The target is a putative pre-16S rRNA nuclease from Bacteriovoracales.

Target sequence, possibly a single domain: MNSPLPFHLETILAIDFGTKVTGIATYTPGSDPFPLLADRIINKGREQLIQAILERCEAEGVVHVVLGVPYLLDGKSSSMTEKVLKFGEQLKQAGVESLFFQDETLTTKEAEDRMLSSPRFNFKIDLKLIDSLSASIILEDFLSEKGHSF

Starting nanobody, numbered sequentially like the target: QVQLVESGGGLVQAGGSLRLSCAASESTVSSYDMGWFRQAPGPEREFVATISGKRGRTYYRNSVKGRFTISRDNAKNTVYLQMNNMKPEDTAVYYCAASPPGWSIVEKNYDYWGQGTQVTVSS

Predicted starting complex, target first:
Amino acid sequence: MNSPLPFHLETILAIDFGTKVTGIATYTPGSDPFPLLADRIINKGREQLIQAILERCEAEGVVHVVLGVPYLLDGKSSSMTEKVLKFGEQLKQAGVESLFFQDETLTTKEAEDRMLSSPRFNFKIDLKLIDSLSASIILEDFLSEKGHSF
Amino acid sequence: QVQLVESGGGLVQAGGSLRLSCAASESTVSSYDMGWFRQAPGPEREFVATISGKRGRTYYRNSVKGRFTISRDNAKNTVYLQMNNMKPEDTAVYYCAASPPGWSIVEKNYDYWGQGTQVTVSS
Repeated sequence: MNSPLPFHLETILAIDFGTKVTGIATYTPGSDPFPLLADRIINKGREQLIQAILERCEAEGVVHVVLGVPYLLDGKSSSMTEKVLKFGEQLKQAGVESLFFQDETLTTKEAEDRMLSSPRFNFKIDLKLIDSLSASIILEDFLSEKGHSF
Repeated sequence: QVQLVESGGGLVQAGGSLRLSCAASESTVSSYDMGWFRQAPGPEREFVATISGKRGRTYYRNSVKGRFTISRDNAKNTVYLQMNNMKPEDTAVYYCAASPPGWSIVEKNYDYWGQGTQVTVSS
């Protein structure tokens, strides 16, 4: 009942990697009530993307990075699965000291469904927010698997 | 309290194979993400392989991909590392580890560790 919140007061940044656009969301358990839609980063090259993430981590005091990893519906890896896992290794090599992978197969579709069913988004897909909402879903799933309730 | 015990280490010639086992206390293998790390002479342990607890997703250090396979047997609460086509560079103490916080390739995210088993690959 009174277990400490996982990652209490440690800021987490979740990444929804995309070859063109990458979504970012942040959350500090015990401080934030729910994940914050932080940003989207247009991918102009791998080095630029990594540096943008590192700069955001420093600016927000991020302790842990969670990278969503998409798999095929039958559970097999795809070429995108391999690209994302390799991107995670590149983040570690670039200086990310705490990195988790989160198995997320349908995150973009879930973000679209939330927008289409929500008056907050006027029942429309908002292309400026979809990538960061997808990142927030990755973060929600990661923490929910650790027993966190929002 | 989680306890992890490695076994199966030993001496093997280059090109040979060896299988490590990690017996875990309680239902650790199905509940936690598990990994293998190794330490050659030098200051730091390095990541070798990891397997996620719920869905069994795997990830490997690039230098061992295609040669090593991590697997588990939940009924025996045991994680394995099958090491094929071994090279002298694989010589190290191999450690089994468990990560309650999540699936990771980062040593500091692992809370529970075995005492290690020596693997030596001769030329």

All structures and effects described here come from computation, and none has been measured experimentally.

The variant G102R/W103Y/I105T is predicted to be very harmful, and no reliable binding pose emerges. All three substitutions lie in the binder's CDR3. In the parent, Gly102 skims the target's Phe100, Phe142 and Lys146, while Trp103 rests against the target's strand residue Phe101 and forms a backbone-to-backbone hydrogen bond with it. Binder Ile105 touches target Glu89, Lys92 and Phe101. Crowding by the arginine or loss of nonpolar surface could be responsible, but the effects cannot be separated.

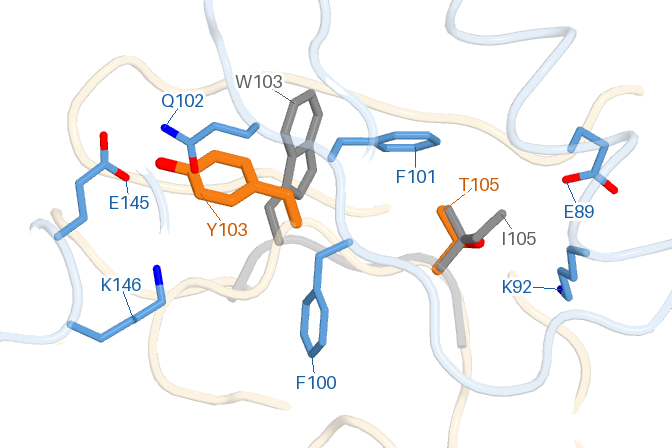
W103Y and I105T overlaid on the parent's pose near target Glu89, Lys92 and Phe101, with old side chains in gray, new ones in orange and target residues in blue. In every panel, a dashed line is a polar contact in that particular model; the description keeps to bonds found in a majority of the models.

N109W is expected to reduce affinity sharply. The parent's Asn109, in CDR3, hydrogen-bonds to target Ser98 and lies against target Phe100. With tryptophan, the complex can no longer be modelled with confidence. A small polar amide probably fits beside this strand in a way that a bulky ring cannot.

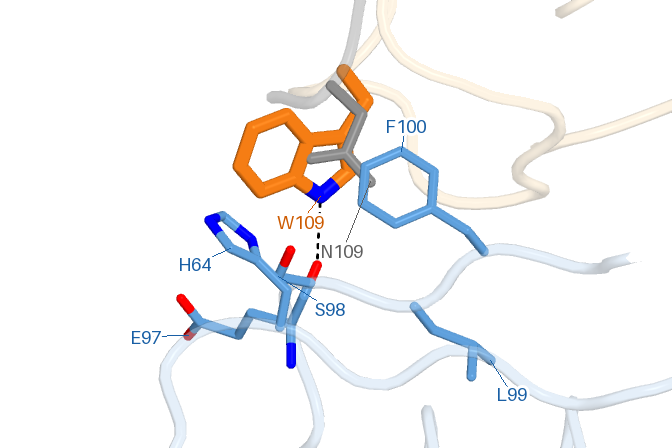
N109W with target His64, Ser98, Leu99 and Phe100.

R57T/Y59R/P101G is also predicted to be very harmful and yields no dependable pose. In CDR2, the parent's Arg57 forms a salt bridge with target Asp103, lies along target Tyr71 and hydrogen-bonds to the backbone of target Gly75. Binder Tyr59 covers the target's helix residue Leu85, and Pro101 in CDR3 meets target Phe7 and Phe100. The variant gives up a charge pair and two nonpolar rings at once, so any of these changes may matter.

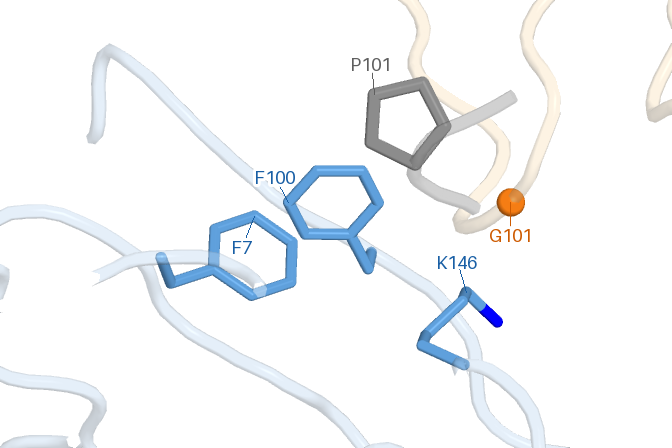
P101G overlaid on the parent's pose, with target Phe7, Phe100 and Lys146.

For R57M/P100A/G102T, a large drop in affinity is expected, again without a credible pose. Methionine keeps much of the length of binder Arg57 but cannot pair with target Asp103. The binder's Pro100 and Gly102 make only glancing contacts, although replacing proline and glycine can change the shape of a loop. Either the missing charge or an altered CDR3 is a plausible cause.

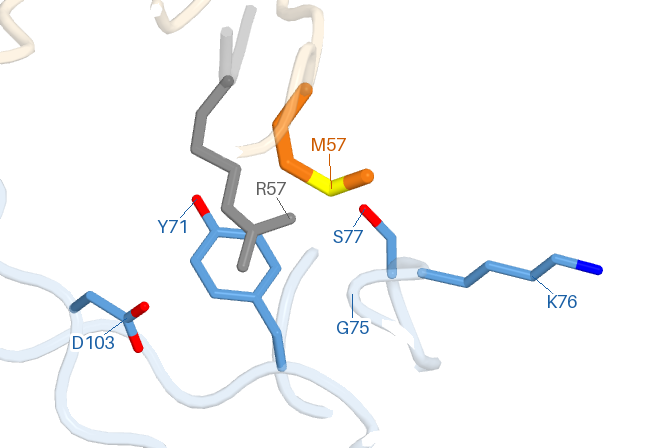
R57M with target Tyr71, Gly75 and Asp103.

Y59K is predicted to be very harmful on its own, leaving the binder's placement uncertain. It puts a charged side chain where the parent's tyrosine covers target Leu85. Burying a charge against a hydrocarbon side chain is costly, which suggests that this site prefers a nonpolar partner.

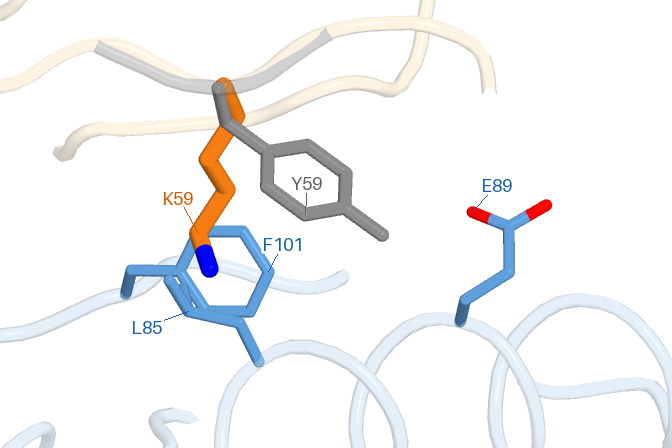
Y59K overlaid on the parent's pose, with target Leu85, Glu89 and Phe101.

Y59L is expected to enhance affinity, and this variant becomes the parent. Leucine keeps the contact with target Leu85 and also reaches target Phe101. Its neighbours adjust: the backbone of binder Thr58 now hydrogen-bonds to target Tyr71, Trp103 touches that same tyrosine, and Ile105 reaches target Leu85. In exchange, binder Arg57 loses its hydrogen bond to target Gly75, and Ile105 lets go of target Lys92. A compact, branched hydrophobe seems to let CDR2 and CDR3 settle more closely around the nonpolar patch.

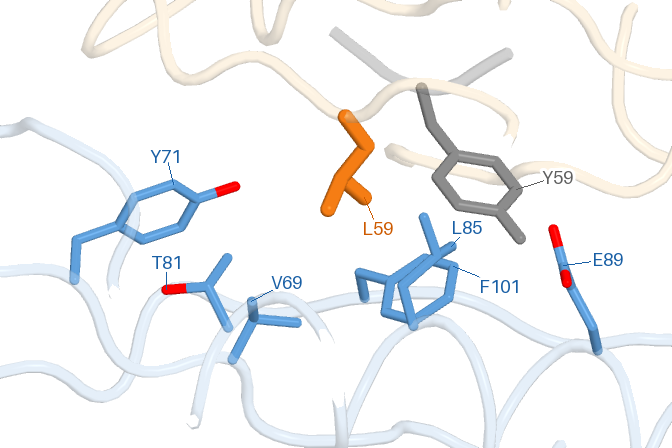
Y59L with target Tyr71, Leu85 and Phe101.

S52N/P100G/V106W is predicted to be very helpful, and all three substitutions are carried forward. The parent's Val106, in CDR3, contacts only target Lys92. Tryptophan spreads across Gly88, Glu89 and Lys92 of the target's helix and Leu99 and Phe101 of its strand. Having no side chain, Gly88 presumably leaves room for the broad ring. Binder Asn52 in CDR2 and Gly100 in CDR3 gain only faint contacts, with target Asp103 and Lys146 respectively, while binder Ser104 loses its hydrogen bond to the backbone of target Leu99. The tryptophan is the likeliest source of the gain, though it is not tested alone.

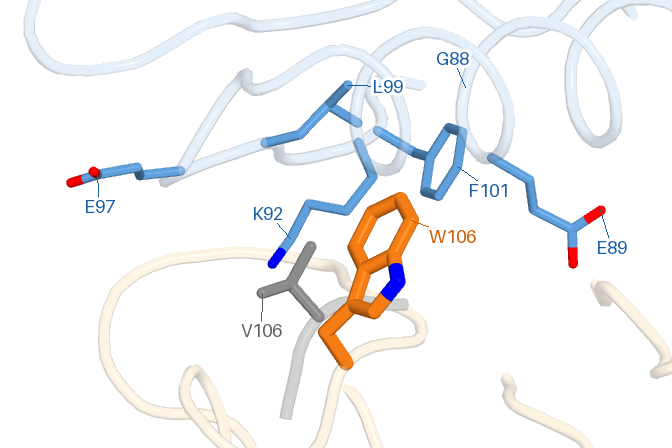
V106W with target Gly88, Glu89, Lys92, Leu99 and Phe101.

With N109Y, affinity is expected to fall steeply, and no trustworthy pose is found. In the current parent, Asn109 hydrogen-bonds to the backbone of target Leu99 and still touches target Phe100. Tyrosine, like tryptophan earlier, has polar character, but it is probably too large to make that close approach to the strand.

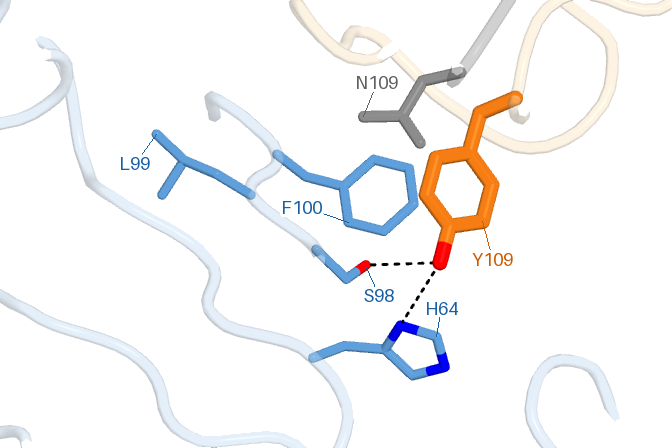
N109Y with target Ser98, Leu99 and Phe100.

D33P/K54F/I105M is predicted to be very harmful. The binder shifts on the target, and its framework residue Lys65 no longer lies against target Glu82. Met105 retains the isoleucine's contacts with target Glu89 and Phe101 but misses Leu85. In CDR2, Phe54 still touches target Glu145, without the complementary charge that lysine offers. In CDR1, Pro33 loses the aspartate's light contact with target Lys146. Poorer packing and poorer charge matching may both contribute.

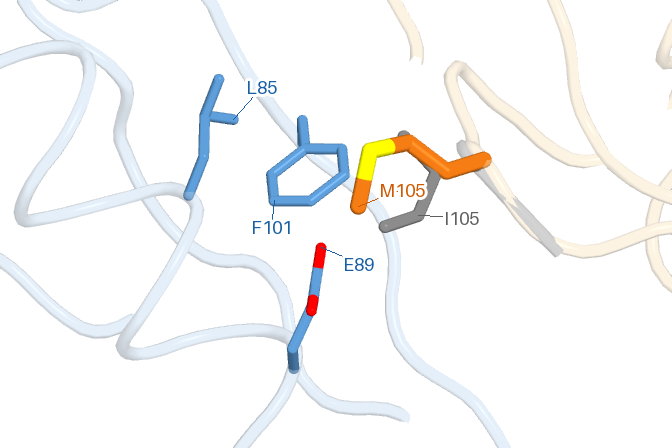
I105M with target Leu85, Glu89 and Phe101.

L59T/G102M/I105V is expected to reduce affinity greatly and gives no convincing pose. The parent's Leu59 and Ile105 both touch target Leu85 and Phe101, and both are replaced by smaller residues. Meanwhile, methionine adds bulk at binder position 102, where glycine already grazes target Phe100, Phe142 and Lys146. The variant may therefore underfill one site while overfilling another.

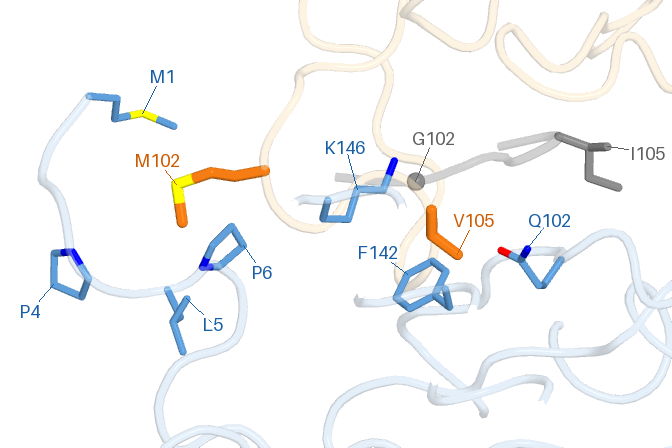
I105V and G102M overlaid on the parent's pose, with target Pro4, Leu5, Pro6, Phe142 and Lys146.

A very harmful effect is predicted for P101R/W103I/S104P, whose pose is unresolved. It alters the CDR3 stretch that runs along the target's strand. There, the parent's Pro101 meets target Phe7 and Phe100, and Trp103 contacts target Tyr71 and Phe101 while bonding to the latter's backbone. Isoleucine offers less surface than tryptophan, and proline at binder position 104 restricts the adjoining backbone. This variant alone cannot show which substitution does the damage.

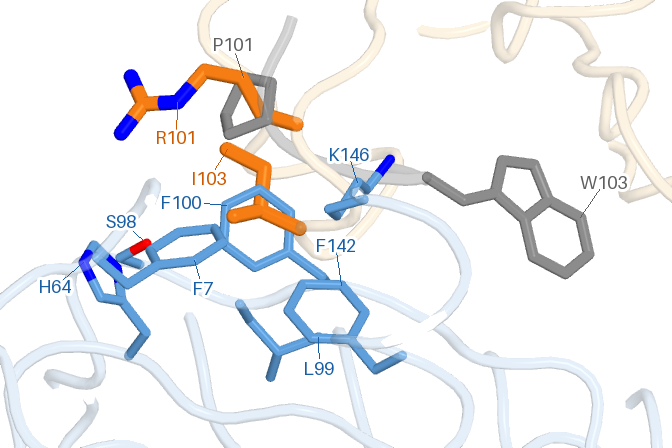
P101R and W103I overlaid on the parent's pose, with target Phe7, Leu99, Phe100 and Phe142.

S104E is expected to reduce affinity severely, with no reliable pose remaining. The parent's Ser104 only brushes target Leu99, Phe100 and Phe101, so lost contacts explain little. More likely, a longer, charged side chain is hard to accommodate so close to the strand. A position with little contact can still be tightly constrained.

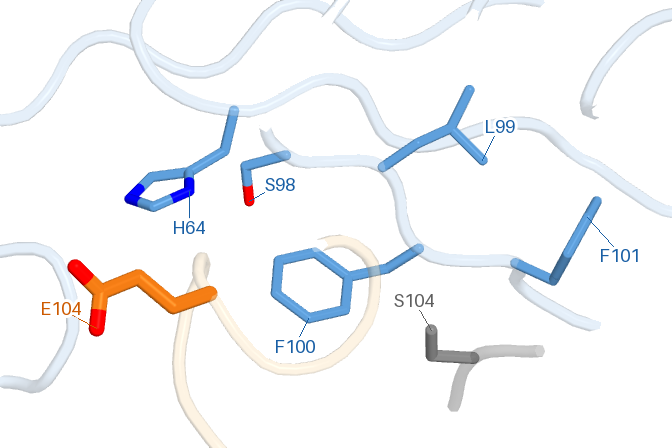
S104E overlaid on the parent's pose, with target Leu99, Phe100 and Phe101.

P101R alone is predicted to be helpful and joins the parent. Arginine preserves the proline's contacts with target Phe7 and Phe100 and adds a salt bridge to the target's loop residue Glu10. Its long chain apparently serves the aromatic rings while its charged tip reaches the carboxylate. This suggests that the earlier loss with P101R/W103I/S104P arises from one or both of the accompanying substitutions.

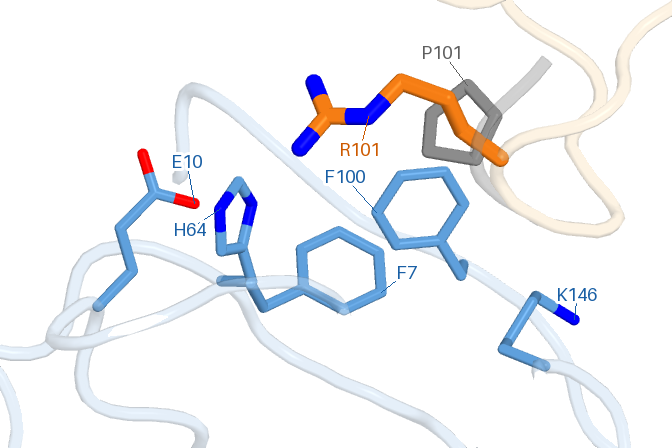
P101R with target Phe7, Glu10 and Phe100.

R55L is expected to reduce affinity. In the current parent, Arg55 of CDR2 makes only marginal contact with target Asp103, and leucine sits against that residue more fully. More contact is not necessarily better contact: a hydrocarbon beside a carboxylate may shield it from water while removing a favourable positive charge nearby.

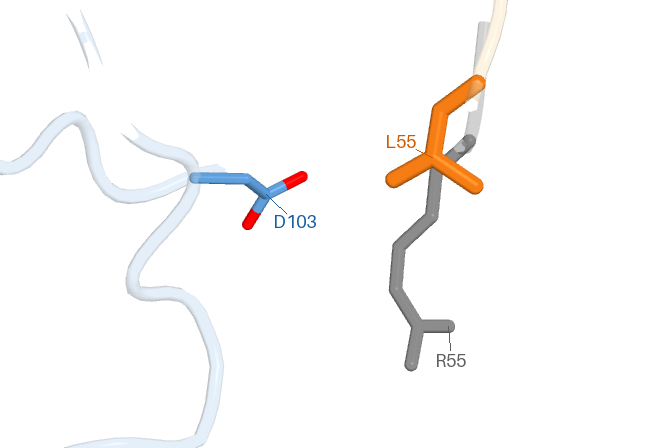
R55L with target Asp103.

L59P/G100P/G102E is predicted to be very harmful, and the binder cannot be placed with confidence. Proline replaces the leucine that contacts target Leu85 and Phe101, and may distort CDR2. Binder position 100 reverts to its original proline, and glutamate replaces the glycine near target Phe100 and Phe142. Every variant that replaces binder Gly102 is predicted to fare poorly, but each also carries other substitutions, so a need for glycine remains a suspicion.

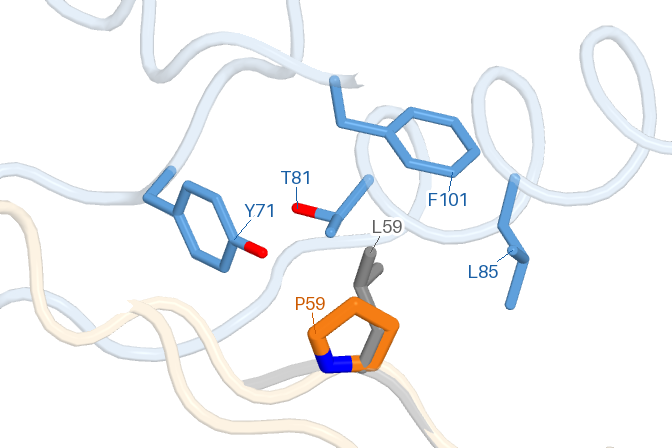
L59P overlaid on the parent's pose, with target Tyr71, Thr81, Leu85 and Phe101.

A large loss of affinity is expected from R57W. Tryptophan keeps the arginine's contacts with target Tyr71 and Asp103 and adds a hydrogen bond to the backbone of target Gly75, but the salt bridge to Asp103 disappears. Elsewhere, binder Thr58 loses its bond to target Tyr71, Lys65 its packing with target Glu82, and Ile105 its contact with target Leu85. New contacts from binder Ser104, Lys108 and Asn109 to target Phe100, Glu97 and Ser98, respectively, apparently do not compensate.

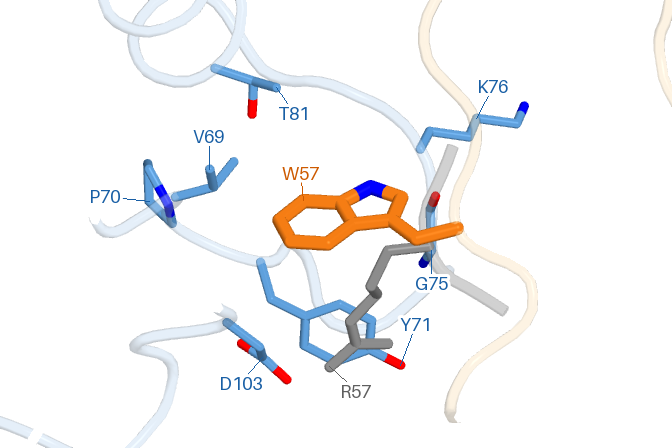
R57W with target Tyr71, Gly75 and Asp103.

R101W is predicted to be very harmful. Tryptophan touches target Phe7 and Phe100, just as arginine does, but cannot form the salt bridge with target Glu10. That loss may be only part of the explanation, since proline also lacks the bridge and serves in earlier parents. The rigid ring may also fit less well.

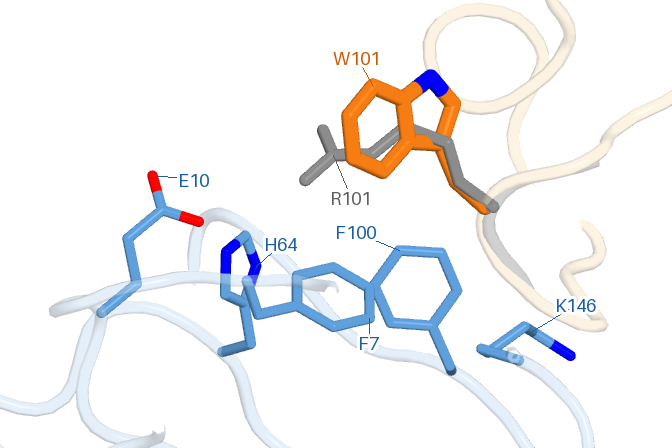
R101W with target Phe7, Glu10 and Phe100.

R57Y is expected to reduce affinity substantially. Tyrosine contacts target Tyr71, Gly75 and Asp103, exchanging the arginine's salt bridge with Asp103 for a hydrogen bond, and binder Trp106 loses touch with target Glu89. Every replacement tried for binder Arg57 is neutral and appears in a much poorer variant, which points to the importance of its charge.

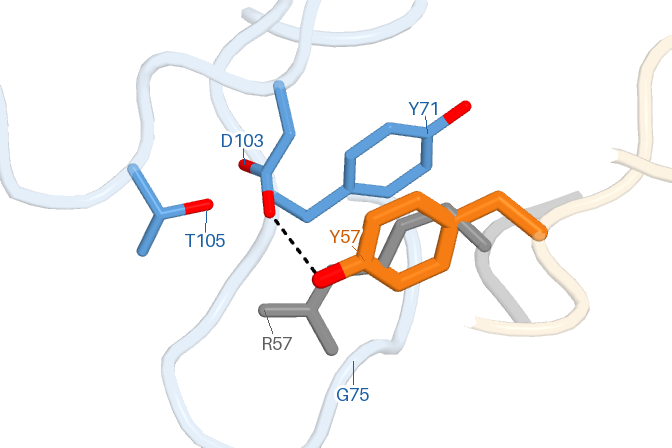
R57Y with target Tyr71, Gly75 and Asp103.

The best design overall carries S52N/Y59L/P100G/P101R/V106W. It is predicted to bind far better than the starting nanobody, and its interface is modelled with confidence.

Final sequence: QVQLVESGGGLVQAGGSLRLSCAASESTVSSYDMGWFRQAPGPEREFVATINGKRGRTLYRNSVKGRFTISRDNAKNTVYLQMNNMKPEDTAVYYCAASGRGWSIWEKNYDYWGQGTQVTVSS

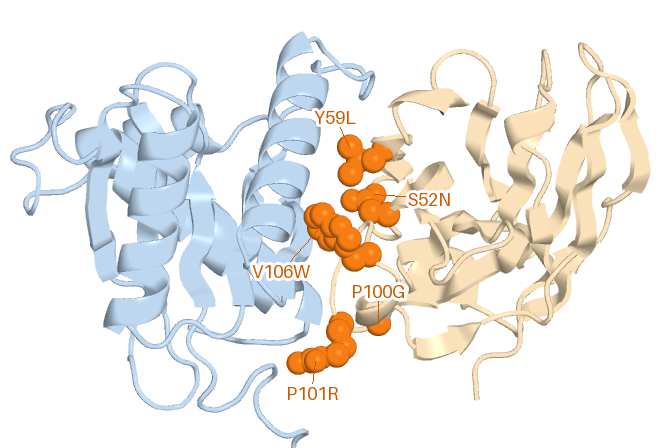
The final complex, with the target in pale blue, the binder in pale orange and side chains that differ from the start as orange spheres.

The predictions favour a binder that covers the target's nonpolar patch around Leu85 and Phe101 and pairs with the acidic residues nearby. The patch is served by a compact hydrophobe, leucine, at binder position 59, together with Trp103, Ile105 and the broad ring of Trp106, although those three are never varied alone. Backbone hydrogen bonds from binder Trp103 to target Phe101 and from binder Thr58 to target Tyr71 help hold the loops in place.

Around this core, the models favour long, positively charged side chains: binder Arg57 for target Asp103, Arg101 for target Glu10, and Arg55 near target Asp103. Binder Lys65 also pairs with target Glu82, and Lys54 lies against target Glu145. Along the target's strand, small residues appear to suit best, with asparagine at binder position 109, serine at 104 and, less certainly, glycine at 102. The predictions argue against a charge at binder position 59 or 104, an aromatic ring at 109, and trading the arginines for neutral side chains, even ones that touch more of the target.